# Designing a minibinder against a Spartinivicinus VOC family protein

The target is a VOC family protein from Spartinivicinus, or possibly one domain of it.

Target sequence: MLDHIGIYVTDYMASKEFYKTILAPLGYKVVAEVQGWVAIGDNKPRLWLMGGAKTIPAVQLAFQLNNRQLVDQCYQLAMANGGFSQAEPGKRLIYEQTYYGAFVEDLDQHIIKFICK

Starting binder sequence: SDPNSPAVMEAMKEFMASQVRKEIRAGDVDLVRRPLDAIKAAFRNDPDMAEVIREGEEFLARQ

Predicted starting complex, target first:
């Protein structure tokens, strides 16, 4: 079980607002912040953003969500807040199993996937 | 539920120290200097952070 992950982002304030907004449907919020460093999560830090650099190569992160409506909502929030679409919400075959998912890029071309069974 | 609870700030200190130590090993001056400034601003008198502050300062002095 993965507990948390940290990534560097180029524009700290823009990326903080992006992730705060698109992950809010999961109940995620800012749980700690020091100048240029933020933890976003439920009641525990889950995603750490560190400003002033860019993680290279760009990462891929997938959030497993509870239902298709949450997948659609997070995708639409990403599109409304400066994300780039890689895959619109839809059925996908992954490892011989069907998932429902949407894929976006964040402001630093990190790939963010929202999936549910 | 409130940001910066004591438990979450302990996690922040551990996360920042771990990352700075990694950047010292990588030799990345900018990724040591900037976080070190943030650590000093937020945790100047925190004994838990004294060692990583010293490590960062010694690294930067050798650059």
């Amino acid at each position: 079980m993965l507990d948390h992950i940290g990534i560097y982002v180029t524009d700290y304030m823009a990326s903080k607002e992006f992730y705060k907004t698109i992950l809010a449907p999961l109940g995620y919020k800012v749980v700690a912040e020091v100048q240029g460093w933020v933890a976003i999560g439920d009641n525990k830090p889950r995603l750490w953003l560190m400003g002033g650099a860019k993680t290279i190569p760009a990462v891929q992160l997938a959030f497993q969500l509870n239902n298709r409506q949450l997948v659609d909502q997070c995708y639409q929030l990403a599109m409304a807040n400066g994300g780039f679409s890689q895959a619109e919400p839809g059925k996908r075959l992954i490892y011989e199993q069907t998932y429902y998912g949407a894929f976006v890029e964040d402001l630093d071309q990190h790939i963010i996937k929202f999936i549910c069974k | 539920s409130d940001p910066n609870s004591p438990a979450v700030m302990e996690a922040m200190k551990e996360f920042m120290a771990s990352q700075v130590r990694k950047e010292i090993r990588a030799g990345d001056v900018d990724l040591v200097r900037r976080p070190l400034d943030a650590i000093k601003a937020a945790f100047r008198n925190d004994p838990d952070m004294a060692e990583v502050i010293r490590e960062g300062e010694e690294f930067l002095a050798r650059q």

All structures and binding effects here are a prediction model's estimates, and none has been measured.

## 1. Mutant M9H/M12F

M9H/M12F is disfavored by the calculation, so the starting design remains the template. Both edits lie in helix 1. Binder M9 only grazes target A32 and V34, and histidine makes no lasting contact. Binder M12 nestles against target A32, E33, V34, W37 and W48, as does phenylalanine. A rigid ring may fit less comfortably than flexible methionine, but the contacts do not settle the cause.

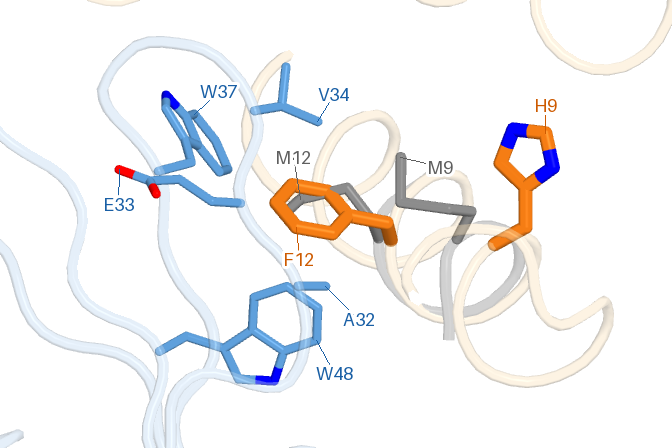
M12F and M9H near target A32, E33, V34, W37 and W48, with old side chains gray, new ones orange and target residues blue. Only one of the repeated predictions is pictured each time, with dashes for its possible hydrogen bonds; some don't hold up in repeat predictions, and the text doesn't count them.

## 2. Mutant F15M/M16V/P35L

Predicted binding is weaker with F15M/M16V/P35L, and the template stays. In helix 1, binder F15 spans target G6, W37, W48 and M50, whereas methionine reaches only W48. Shortening binder M16 to valine keeps target W37 but gives up V34. In helix 2, leucine lies against target W37 as P35 does. Binder Q19 also shifts its hydrogen bond from target Y8 to W37. Thinner hydrophobic coverage by helix 1 is a plausible cause.

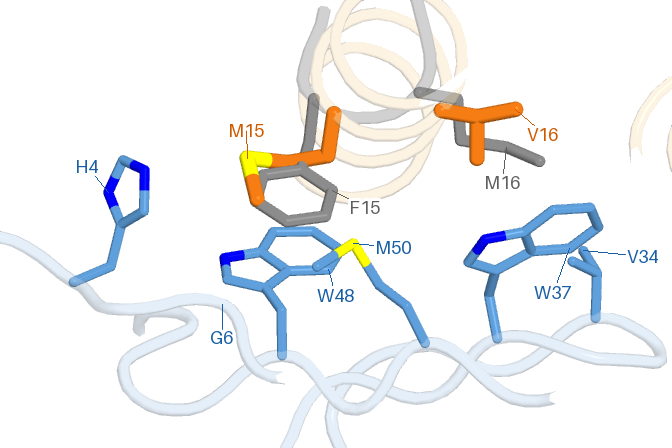
F15M and M16V with target G6, V34, W37, W48 and M50.

## 3. Mutant V8I/R34A

V8I/R34A leaves predicted binding about the same and is not adopted. Binder V8, in helix 1, rests on target V31 and A32, and the larger isoleucine adds P45. Alanine removes the hydrogen bond from binder R34, in helix 2, to the backbone of target G52. A gain and a loss may cancel, or both may matter little.

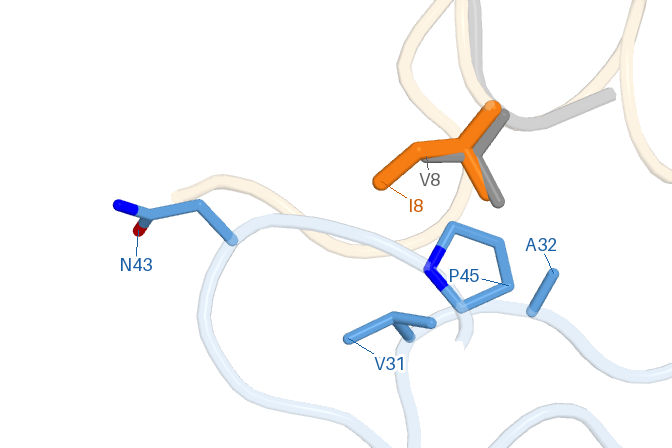
V8I beside target V31, A32, N43 and P45.

## 4. Mutant L31M/A38F

The calculation strongly disfavors L31M/A38F, which is dropped. The model cannot place this binder reliably, so there are no new contacts to read. In the template's helix 2, L31 leans on target Y8, and A38 sits at the edge of target V34 and Q35. A phenyl ring may be too bulky for the alanine's space, though L31M could also contribute.

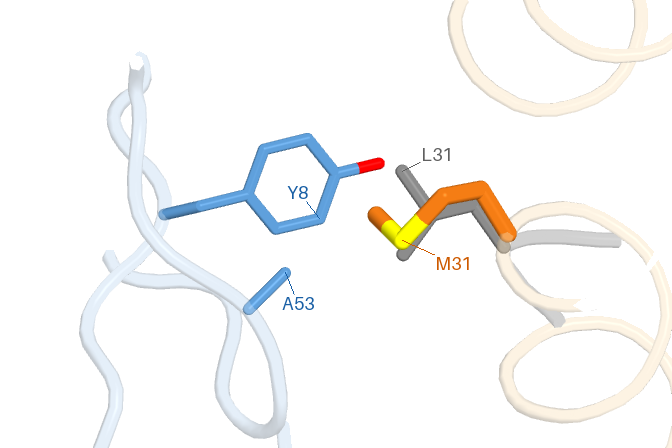
L31M with target Y8 and A53.

## 5. Mutant N4Q/L31I

N4Q/L31I is a poorer predicted binder than the template and is set aside. Binder N4, in the N-terminal loop, forms a backbone-to-backbone hydrogen bond with target V31 and also bonds to the backbone of E33. Glutamine loses both, while isoleucine at binder position 31 still meets target Y8. The loop is the likelier cause, since an extra methylene can move an amide out of register with its partner.

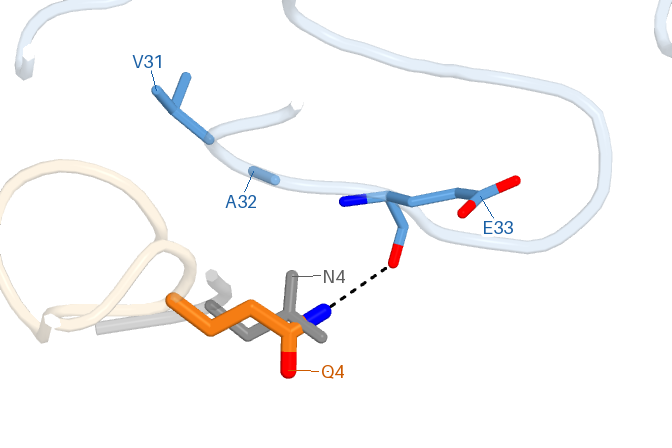
N4Q next to target V31, A32 and E33.

## 6. Mutant N4Q/A11V/E23R

With N4Q/A11V/E23R, predicted binding is much weaker, and the template is kept. No dependable bound structure emerges. Besides altering the loop asparagine again, the mutant adds a branched side chain where binder A11 meets target W48. It also reverses the charge of binder E23, the helix 1 residue that hydrogen-bonds to target Y8. Disturbing separate attachment points at once may explain the size of the drop.

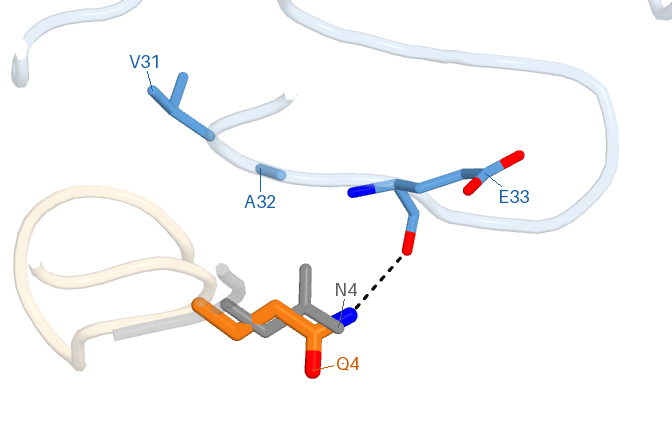
N4Q shown against target V31, A32 and E33.

## 7. Mutant E23M/P35W

E23M/P35W is disfavored and does not replace the template. Methionine gives up binder E23's hydrogen bond to target Y8, although binder K22 forms one instead. Tryptophan at binder position 35 keeps target W37, reaches Y8 and bonds to the backbone of G51. Meanwhile binder F15 loses target G6, and binder L31 moves from target Y8 to A53. The large ring may win its contacts at the expense of the fit nearby.

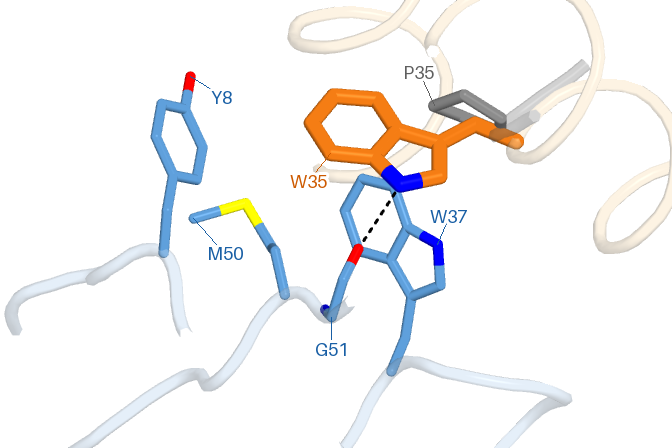
P35W among target Y8, W37, M50 and G51.

## 8. Mutant F15S/A38I

F15S/A38I is a far poorer predicted binder and is discarded. Its position on the target is too uncertain to interpret. Small, polar serine cannot supply the surface that binder F15 presents to target G6, W37, W48 and M50. Isoleucine adds bulk at binder position 38, near target V34 and Q35. A cavity at one site or crowding at the other could be responsible.

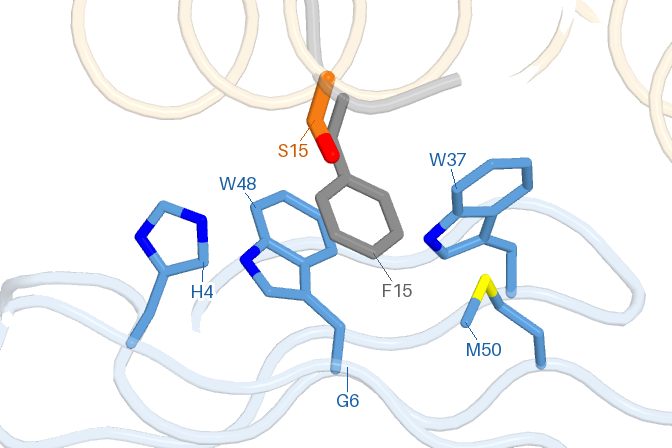
F15S with target H4, G6, W37, W48 and M50.

## 9. Mutant E14R/M16I

Predicted binding weakens with E14R/M16I, leaving the template unchanged. Binder position 14, in helix 1, has no persistent contact with either charge. Isoleucine at 16 keeps target W37 but loses V34, just as valine does, and binder M12 slips away from target W37. This suggests that methionine's long, unbranched chain bridges target V34 and W37 better than a β-branched one.

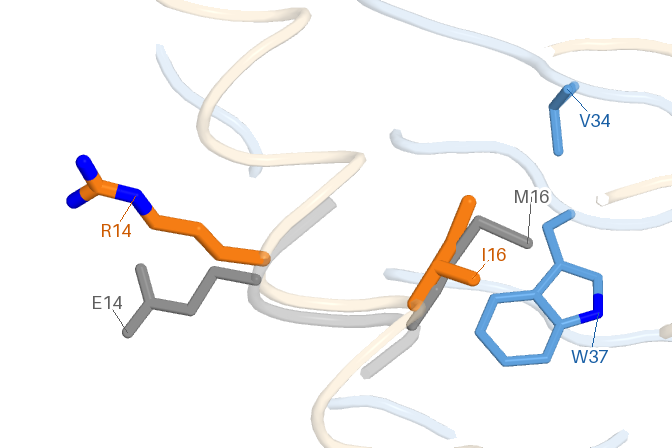
M16I and E14R with target V34 and W37.

## 10. Mutant P3L/A38S

P3L/A38S is favored by the calculation and becomes the template. Binder P3, in the N-terminal loop, only brushes target V30 and V31, while leucine settles against V30, V31 and A32. Serine at binder position 38 contacts target Q35 and hydrogen-bonds to its backbone, adding a hydroxyl with little bulk. Both edits turn marginal positions into contacts, and either could account for the gain.

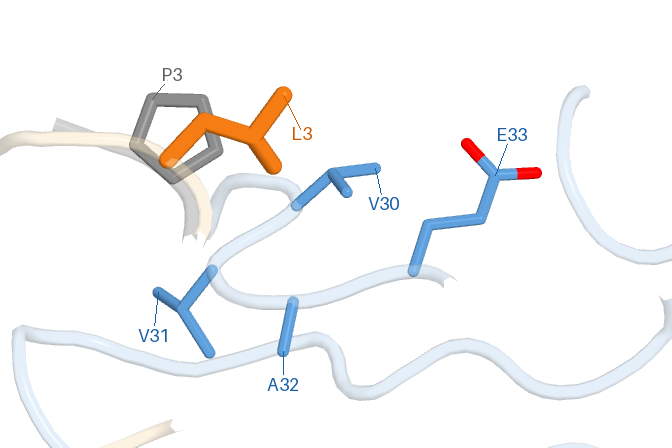
P3L along target V30, V31, A32 and E33.

## 11. Mutant R34Q/F43I

R34Q/F43I gives weaker predicted binding than the new template and is not kept. The shorter glutamine loses binder R34's hydrogen bond to target G52. Further along helix 2, binder F43 covers target V34, which isoleucine fails to do. The distant binder N4 also loses its bonds to target V31 and E33, so the effect may involve a shift of the whole binder.

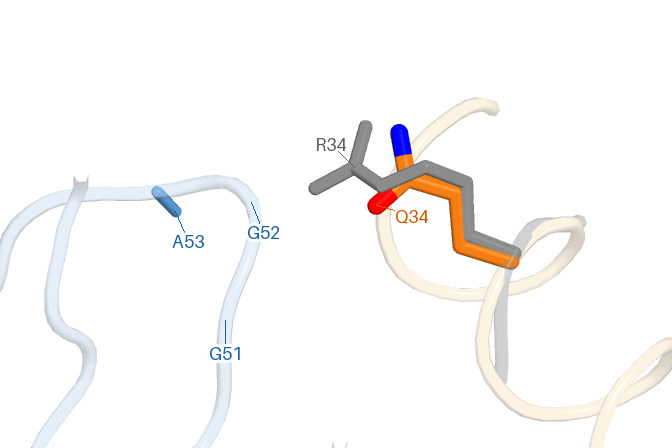
R34Q near target G51, G52 and A53.

## 12. Mutant S1M/R34A

The calculation disfavors S1M/R34A, and the template stands. Binder S1 skims target K29 and N43, but methionine finds no stable partner. Alanine at binder position 34 again gives up target G52. Binder N4 loses its bonds to target V31 and E33, and binder V8 loses a contact with target P45. Since R34A is tolerated in mutant 3, on the earlier template, the loosened N-terminus may be the greater cost.

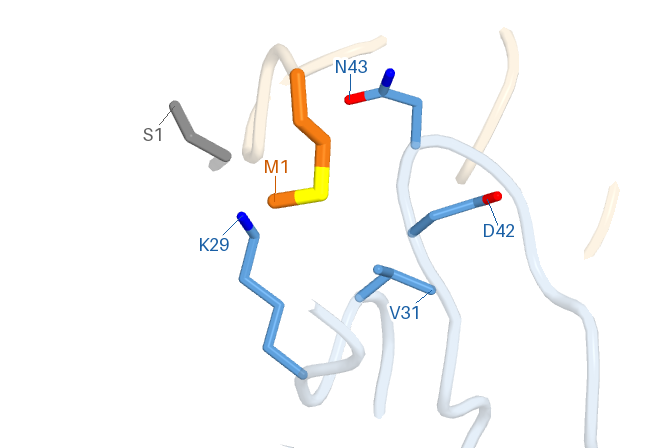
S1M with target K29, V31, D42 and N43.

## 13. Mutant F15H/R34Q

Predicted binding is far weaker for F15H/R34Q, which is dropped. Histidine at binder position 15 still meets target W37 and W48 but loses G6 and M50. Glutamine at binder position 34 touches target G52 without bonding to it. Along with the methionine and serine mutants, this suggests that position 15 needs a large nonpolar ring, although no mutant changes it alone.

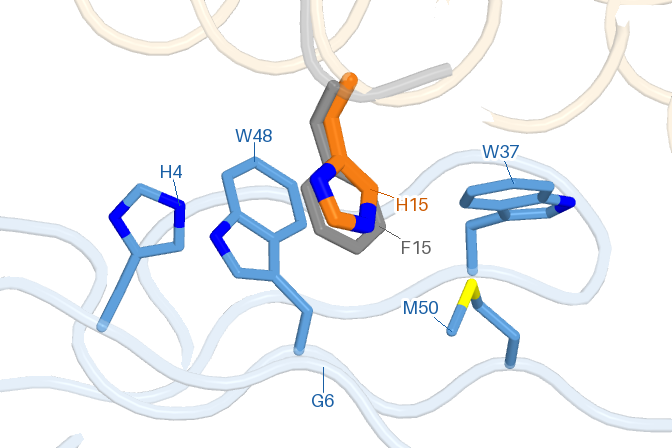
F15H facing target H4, G6, W37, W48 and M50.

## 14. Mutant A11D/R34H

A11D/R34H makes little difference to predicted binding, so the template is retained. Aspartate at binder position 11 lies against target W48 as alanine does, perhaps with its charge turned toward solvent. Histidine at binder position 34 no longer engages target G52. As in mutant 3, the arginine's hydrogen bond disappears without a net penalty, so it seems not to be essential.

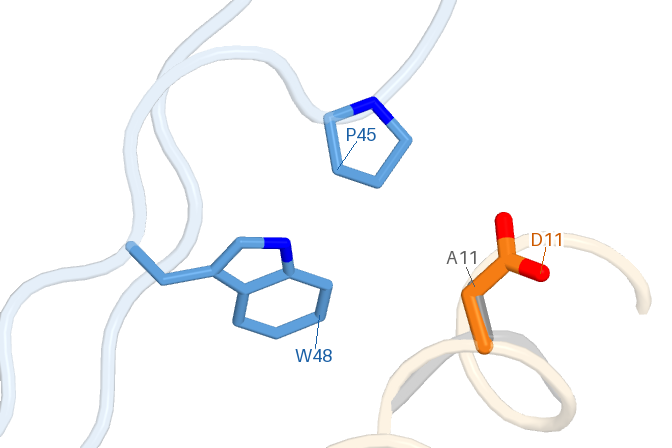
A11D beside target P45 and W48.

## 15. Mutant V8G/P35I

V8G/P35I is a better predicted binder and is adopted as the template. Glycine at binder position 8 gives up most of valine's contact with target V31, A32 and P45. Isoleucine at binder position 35 keeps target W37. Binder L3 loses target V31, and binder S38 loses its bond to target Q35. These contacts do not explain the gain. Replacing proline may steady helix 2, or isoleucine may fit the tryptophan better, although leucine and tryptophan here belong to disfavored mutants.

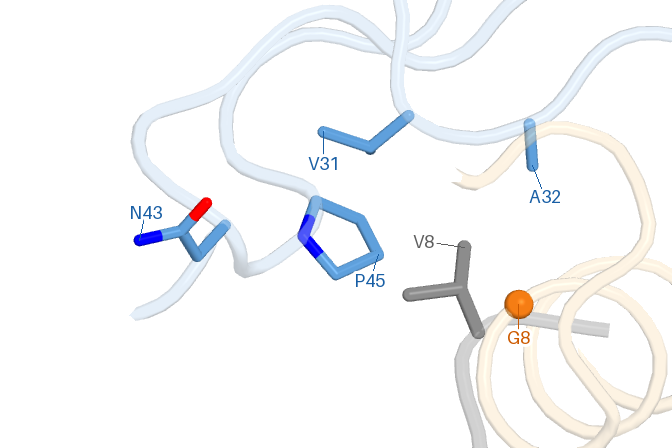
V8G with target V31, A32, N43 and P45.

## 16. Mutant Q19M/R34V

Q19M/R34V weakens predicted binding and is not carried forward. Binder Q19 lies against target Y8, W37 and M50 and hydrogen-bonds to Y8. Methionine preserves the packing but not the bond. Valine at binder position 34 loses the bond to target G52, and binder F15 loses target G6. Binder S38 regains its bond to target Q35, evidently without making up the difference. Because R34 is replaceable in some mutants, the missing Q19 amide is a reasonable suspect.

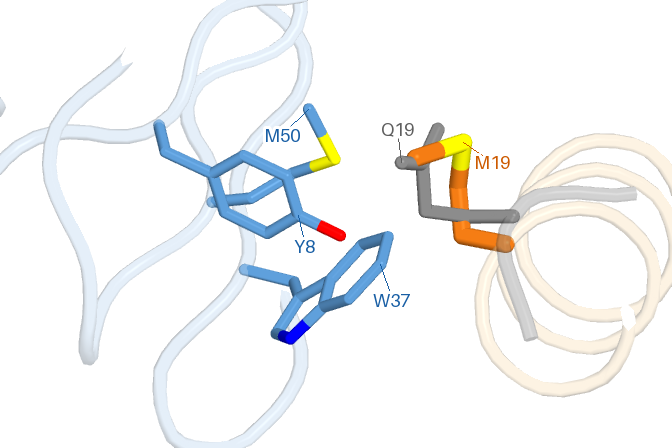
Q19M against target Y8, W37 and M50.

## 17. Mutant D2P/L3V/N45K

Predicted binding is stronger with D2P/L3V/N45K, which becomes the template. Binder position 2 only grazes target V31 as either aspartate or proline. Valine at binder position 3 keeps target V30 but gives up A32. Binder position 45, also in a loop, stays clear of the target. The contacts offer no explanation, though proline and valine might stiffen the loop leading into binder N4, and the more positive net charge could play a part.

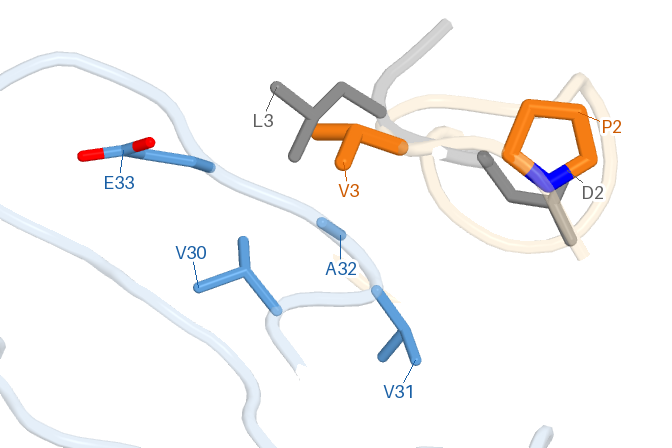
L3V and D2P alongside target V30, V31, A32 and E33.

## The final design

Mutant 17 is the best design overall. It carries D2P, P3V, V8G, P35I, A38S and N45K relative to the start and is a far better predicted binder, with a confidently modelled interface.

Final binder sequence: SPVNSPAGMEAMKEFMASQVRKEIRAGDVDLVRRILDSIKAAFRKDPDMAEVIREGEEFLARQ

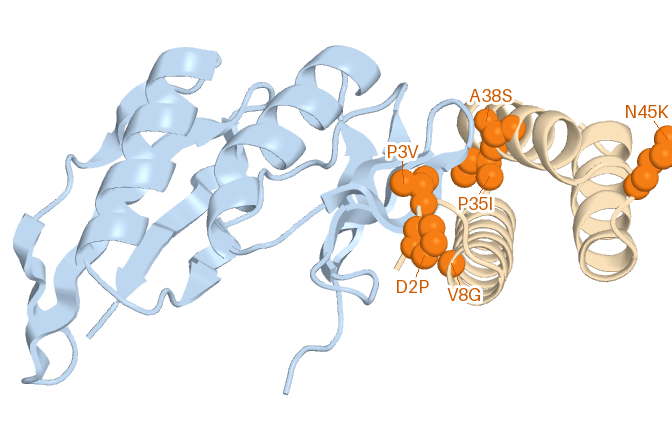
The final complex, with the target pale blue, the binder pale orange and side chains that differ from the start as orange spheres.

## What this target wants from a binder

Every mutant combines edits, so preferences at single positions are inferences.

The predictions favor a hydrophobic helix 1 face over the target's strands around W37 and W48. Binder F15 supplies a large nonpolar ring across target G6, W37, W48 and M50. Flexible methionines at binder positions 12 and 16 link target V34 to W37. Binder position 11 meets target W48 and appears to accept alanine or aspartate.

Around this core, the predictions favor well-placed polar groups: binder N4 for the backbone of target V31 and E33, and binder Q19 and E23 for target Y8. A nonpolar residue at binder position 3 suits target V30, while position 8 needs no side chain in the final design.

On helix 2, the favored arrangement sets binder L31 against target Y8, I35 against target W37, and A42 and F43 against target V34, with a small residue at binder position 38. Binder R34 bonds to target G52 but appears less critical.

The changes to avoid, going by the disfavored mutants, are a smaller or polar residue at binder position 15, β-branching at 16, a longer amide at 4, bulk at 38, a large ring at 35, and loss of the polar partners for target Y8.